# Mutating a helical minibinder against ribosomal protein uS10

The surface in question on the small ribosomal subunit protein uS10 comprises a helix, the loop that follows it and a strand near the C terminus. The binder was a helical miniprotein of 66 residues.

Target sequence: MQNQRIRIRLKAFDHRLIDQATAEIVETAKRTGAQVRGPIPLPTRKERFTVLISPHVNKDARDQYEIRTHLRLVDIVEPTEKTVDALMRLDLAAGVDVQISLG

Starting binder: GEEERAARRLLREIYAEARRHGVPDEEFLAMFRRVLEAGRGASPRRFLRKLQLMAVELRLRIARRQ

Computed backbone of the complex, before any changes:
């Protein structure tokens, strides 16, 4: 039997936004009768930047900043046309990047 | 940009698949119109994501025809 699966990867710098968006996706899928696998929190990506406090002060006196990218994976199993239509209508926060694939 | 080109390629692929499986042009256009309405004001990246959902919808409709 050919069962379709929608795999959704979410990325965001703000953990509150990604959790909110993930919950909206999960709730929407369940409401339309699809089964949901996940959400699975994938390892947070961390990037570090060094900013000099002052160009005229000791070079060893620096500020370090860290940017975290949060990742979530959601699988929607056996989606219906209602599921796809509902997902089409979702407006997720601008700070959340979504990648959708059919697996 | 690159997202716009990717969207055109994906749309062409969706249409080609629809034609291969006998999906009427009217049905394809109805699906695409919904994407345009849902994507009003969306960035090219967000619009591309809605086209990916259209591809999923097409695959579901094709499965139903069998």

The structures, and whether each change raised or lowered binding, came from computation and were never checked by experiment. Each design was compared with the working design, the best one up to that point. All mutations were in the binder.

## R to Y at position 34, Q to V at position 52

R34 lay in the binder's second helix and Q52 in its third. Their partners were unknown, since the starting binder could not be placed reliably on the target. This design ranked lower, and its placement was also uncertain.

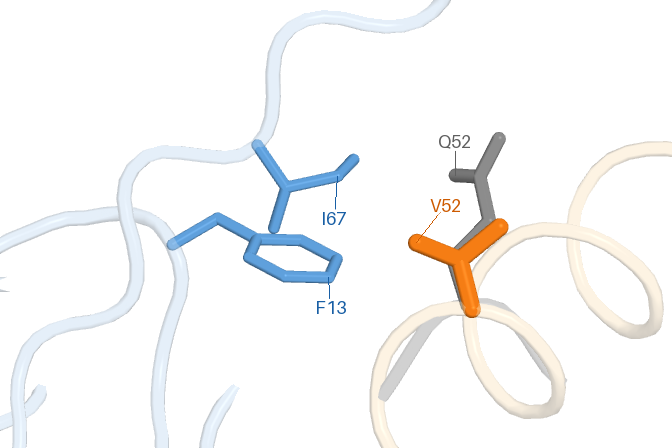
Q to V at position 52 (old side chain gray, new orange) with target F13 and I67 (blue), the old binder laid onto the new pose. In every panel, a dashed line is a polar contact in that particular model; the text goes by what most predictions agree on, which may be fewer bonds.

## V to W at position 56, L to S at position 60

Two aliphatic residues of helix 3, neither with known contacts, became a bulky aromatic and a small polar residue. Predicted affinity decreased, with no dependable structure to say why.

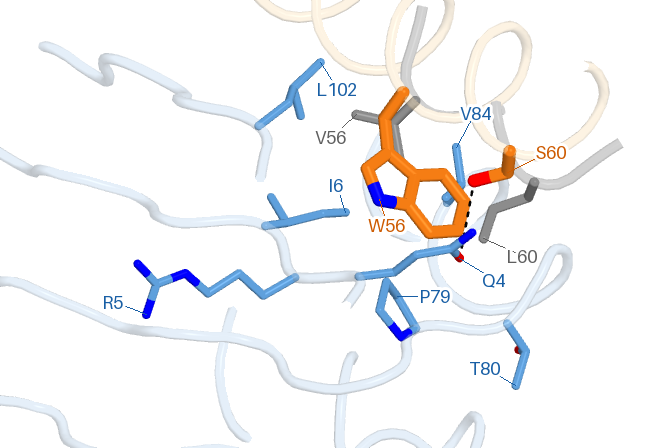
V to W at position 56 and L to S at position 60, with target Q4, I6, P79, V84 and L102.

## L to W at position 60, R to H at position 61

Neighbours L60 and R61, late in helix 3, both received rings. Predicted binding was weaker, and the binding mode stayed unresolved.

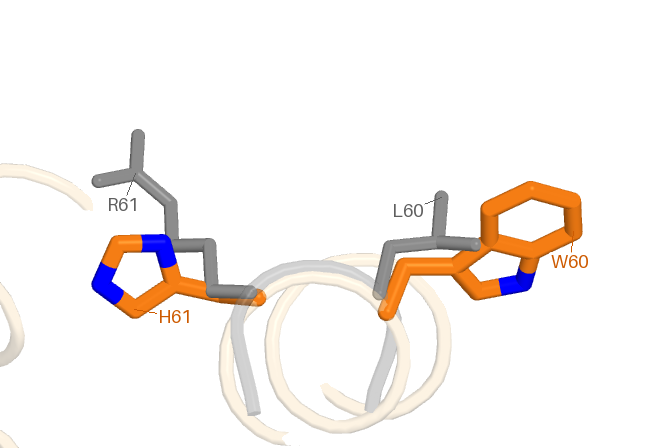
L to W at position 60 and R to H at position 61, with the old binder overlaid and no target residue near enough to draw.

## R to A at position 45, L to M at position 60

These mutations removed a charge early in helix 3 and put a more flexible hydrophobic residue near its far end. The ranking was essentially unchanged, and neither was kept.

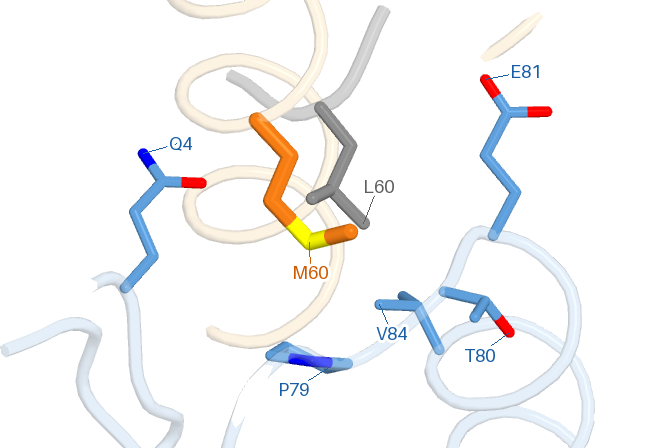
L to M at position 60, with target Q4, P79, T80, E81 and V84.

## K to Y at position 50, L to F at position 53

K50 and L53, a turn apart on helix 3, both became aromatic. The design ranked below the start, without a pose firm enough to interpret.

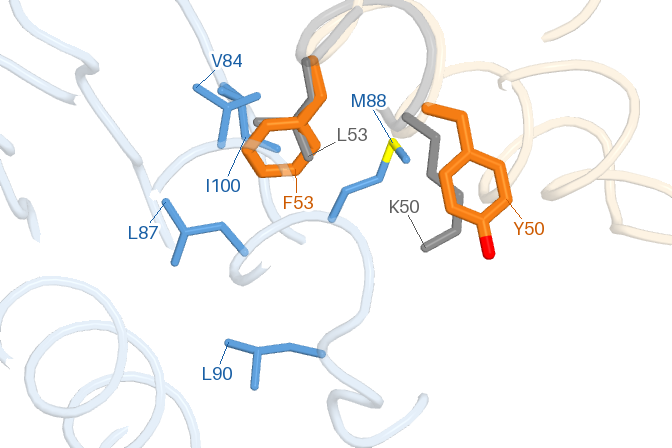
K to Y at position 50 and L to F at position 53, with target V84, L87, M88, L90 and I100.

## R to H at position 45, R to L at position 59

Replacing these two arginines made helix 3 less positive. Predicted affinity stayed about level, and the start remained the working design.

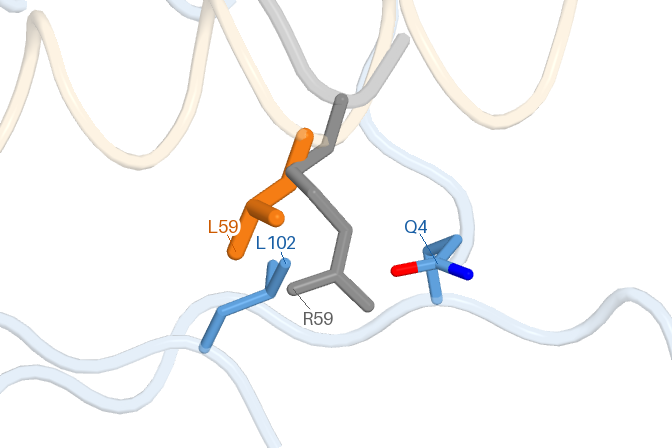
R to L at position 59, with target Q4 and L102.

## R to K at position 45, R to E at position 61

One mutation preserved a charge on helix 3 while the other reversed one. Together they were expected to reduce affinity, though no contacts could be assigned.

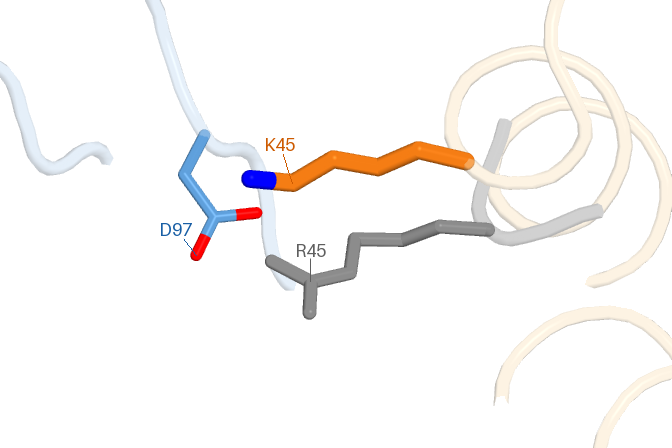
R to K at position 45, with target D97.

## R to K at position 34, L to E at position 60

A conservative exchange in helix 2 accompanied an acid in place of the hydrophobic L60. Predicted binding weakened, and the binder's position remained in doubt.

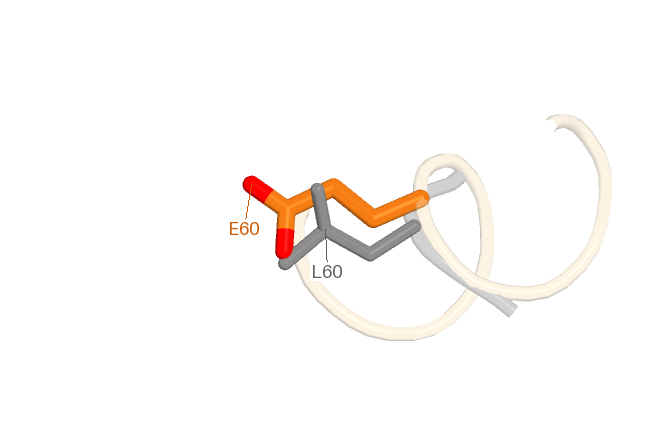
L to E at position 60, with the old binder overlaid and no target residue within drawing range.

## R to I at position 46, Q to Y at position 52

The polar R46 and Q52 of helix 3 gave way to more hydrophobic residues. This design ranked lower, and the uncertain model offered no explanation.

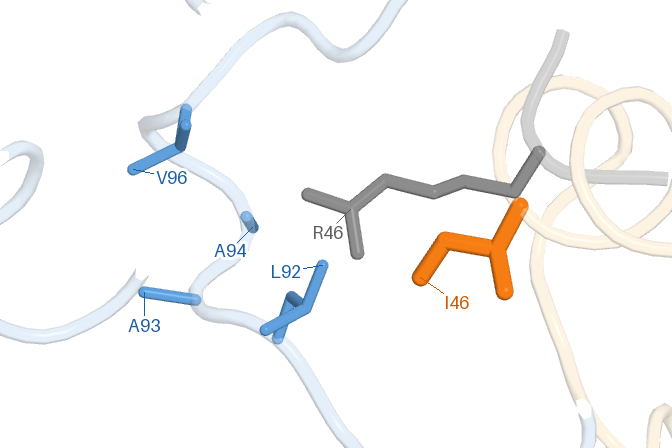
R to I at position 46, with target L92, A93, A94 and V96.

## K to T at position 50, E to M at position 57

K50 and E57, charged residues of helix 3 with no established partners, both became neutral. Predicted affinity increased greatly, and this became the working design.

The binder now adopted a well-defined pose. T50 rested on target M88, while M57 lay against E81, V84 and D85 of the target helix. A glutamate there would have faced two acids, so methionine plausibly removed repulsion while covering the valine, although the two mutations were not tested separately.

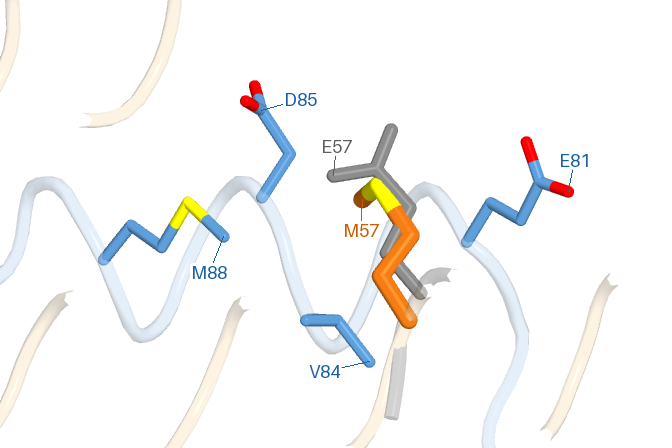
E to M at position 57, with target E81, V84, D85 and M88.

## L to G at position 53, R to M at position 61

L53 sat among target V84, L87, M88 and I100, and R61 formed a salt bridge with target E81. Predicted binding was far weaker after their replacement.

The defined pose was lost. Glycine probably emptied the hydrophobic centre of the interface and loosened helix 3, and methionine could not keep the charge pair. Either loss might have dominated.

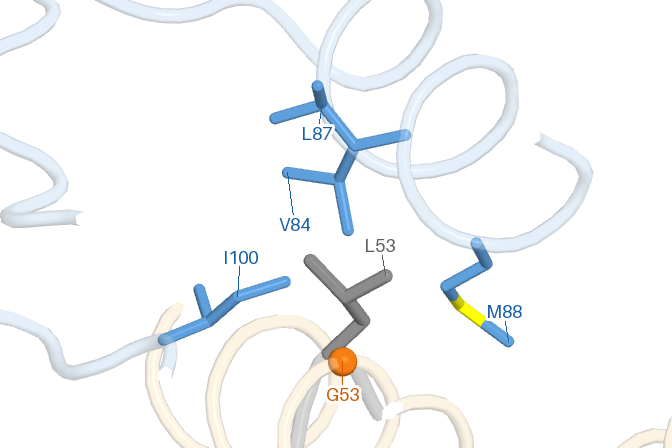
L to G at position 53, with target V84, L87, M88 and I100.

## R to I at position 49, L to M at position 60

In helix 3, R49 hydrogen bonded to the backbone of target L90 and lay against V98 and I100, while L60 touched target Q4. The design ranked higher, and both mutations were carried forward.

I49 retained only the contact with target V98, but M60 reached target P79, T80, E81, V84 and L102. Binder R45 gained hydrogen bonds to the backbone of target A93 and V96, and binder R59 left target L102. Flexible methionine may have fitted well between the target's helix and strand. It had brought no gain earlier alongside A45, so any benefit probably depended on context.

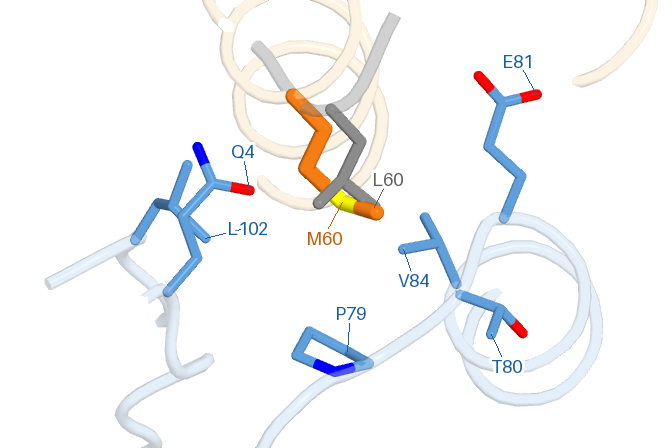
L to M at position 60, with target Q4, P79, T80, E81, V84 and L102.

## R to Q at position 46, T to K at position 50

R46 hydrogen bonded to the backbone of target R89 and L90 and touched D91. T50, here reverting to lysine, had rested on target M88. Predicted binding was stronger, making this the working design.

Q46 bonded to the backbone of target L92. K50 lay along target M88, bonded to the backbone of M88 and L90, and formed a salt bridge with D91. Lysine seemed to take over the arginine's role, placing a positive charge by the carbonyls at the end of the target helix. Its return also suggested that M57 had driven the earlier large gain.

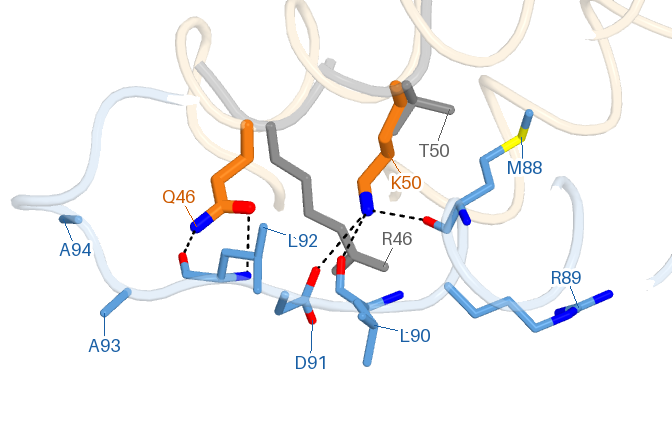
R to Q at position 46 and T to K at position 50, with target M88 through A94.

## A to I at position 38, M to E at position 57

A38 in helix 2 touched target M88, and M57 covered target E81 and V84. With both mutated, predicted affinity decreased.

I38 reached target R89 as well as M88, but E57 brought its carboxylate close to target E81, against which binder M60 and R61 no longer packed. Repulsion was the likely cause, though the added bulk at position 38 could have contributed.

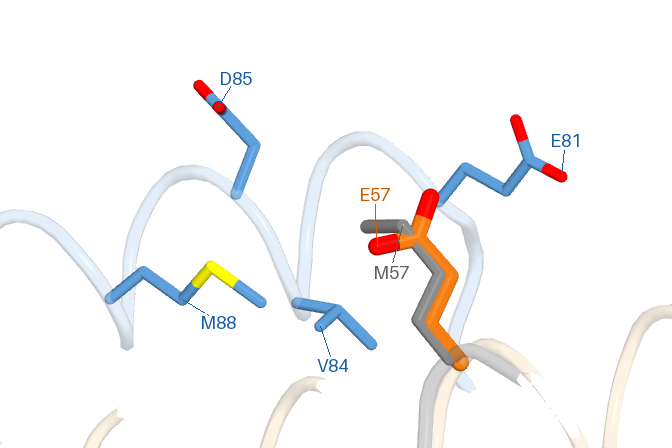
M to E at position 57, with target E81, V84, D85 and M88.

## R to Y at position 34, Q to W at position 52

R34 made a salt bridge with target D85, and Q52 hydrogen bonded to the backbone of target V98 and I100. The aromatic pair ranked far lower.

Y34 hydrogen bonded to target D85 and R89 and touched M88, while W52 merely leaned on target I100. Binder R45 also lost its backbone bonds. The new packing apparently could not replace a charge pair and an amide suited to the edge of a strand.

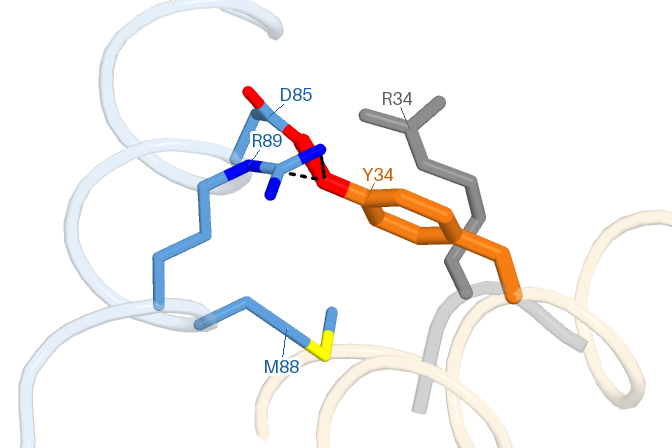
R to Y at position 34, with target D85, M88 and R89.

## V to E at position 35, R to H at position 45

V35 in helix 2 contacted target M88, and R45 bonded to the backbone of target A93 and V96. These mutations were expected to reduce affinity sharply.

H45 kept both bonds. E35 still touched target M88 but sat near the acidic D85; binder A38 and K50 lost contact with M88, and K50 lost its bond to target L90. That pattern pointed to the new acid, without clearing the histidine.

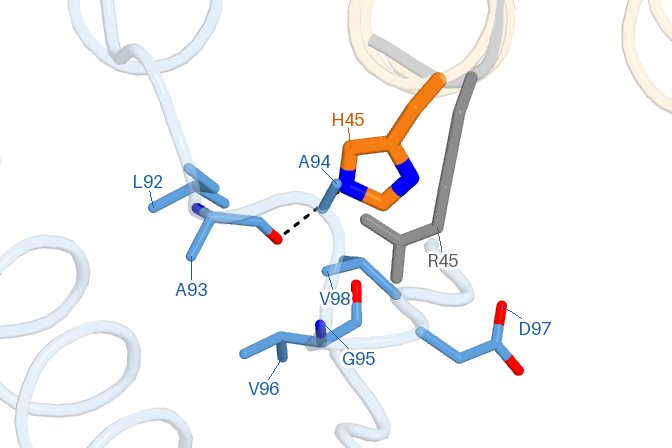
R to H at position 45, with target L92 through V98.

## I to A at position 49, Q to M at position 52

Both residues faced the target strand, I49 touching V98 and Q52 bonding to its backbone. Predicted binding came out weaker.

A49 touched target I100 and M52 lay on I100 and L102, but the strand hydrogen bonds were gone, plausibly because methionine has no amide to make them. Binder Q46 also took over the loop bonds from R45, which paired with target D97, so the cause was not isolated.

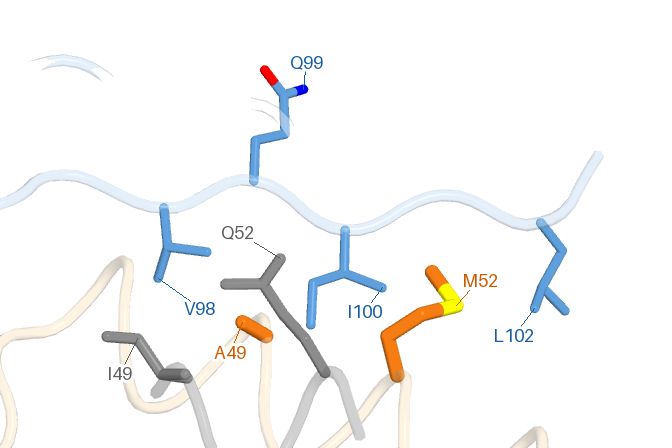
I to A at position 49 and Q to M at position 52, with target V98, Q99, I100 and L102.

## Q to E at position 46, L to Y at position 53

Q46 bonded to the backbone of target L92, and L53 occupied the hydrophobic patch between the target's helix and strand. The design ranked lower.

E46 only grazed target L92, and binder K50 lost its bond to target L90. Y53 kept the same neighbours as leucine. Glutamate cannot donate a hydrogen bond as glutamine does, and tyrosine may have been too large or polar for the patch.

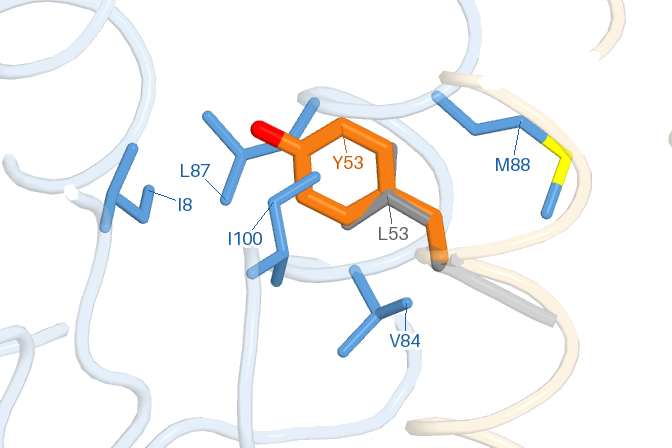
L to Y at position 53, with target I8, V84, L87, M88 and I100.

## What this surface wants from a binder

The best design ranked far above the start and differed from it by Q46, I49, M57 and M60, position 50 having returned to lysine.

Final binder: GEEERAARRLLREIYAEARRHGVPDEEFLAMFRRVLEAGRGASPRQFLIKLQLMAVMLRMRIARRQ

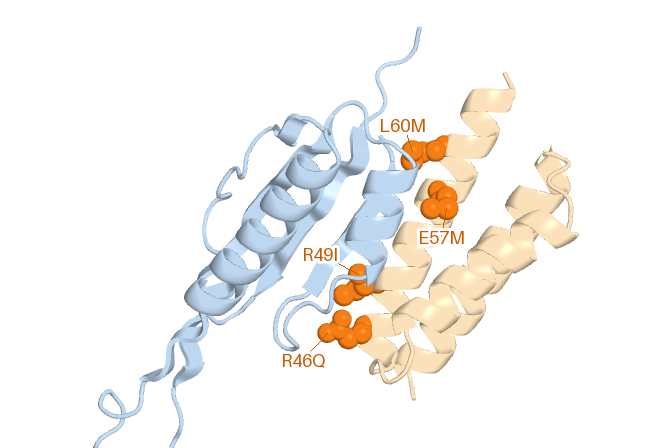
The final complex, with the target pale blue, the binder pale orange and side chains that differ from the start as orange spheres.

The predictions favored a hydrophobic stripe along binder helix 3. L53 sat at its centre on target V84, L87, M88 and I100, flanked by I49 and V56 on the target's strands and by M57 and M60 around target V84. From helix 2, the compact V35 and A38 covered target M88.

Around that stripe, they favored side chains able to hydrogen bond to the target's backbone: R45 and Q46 at the loop, K50 at the helix end and Q52 at the strand. Basic residues met the target's acids, with R34 on D85, K50 on D91, and R61 and R64 on E81.

They disfavored designs with acids at binder positions 35, 46 or 57, glycine or an aromatic at 53, or a hydrophobic replacement for Q52. Because the mutations came in pairs, each of these single-position preferences remained an inference.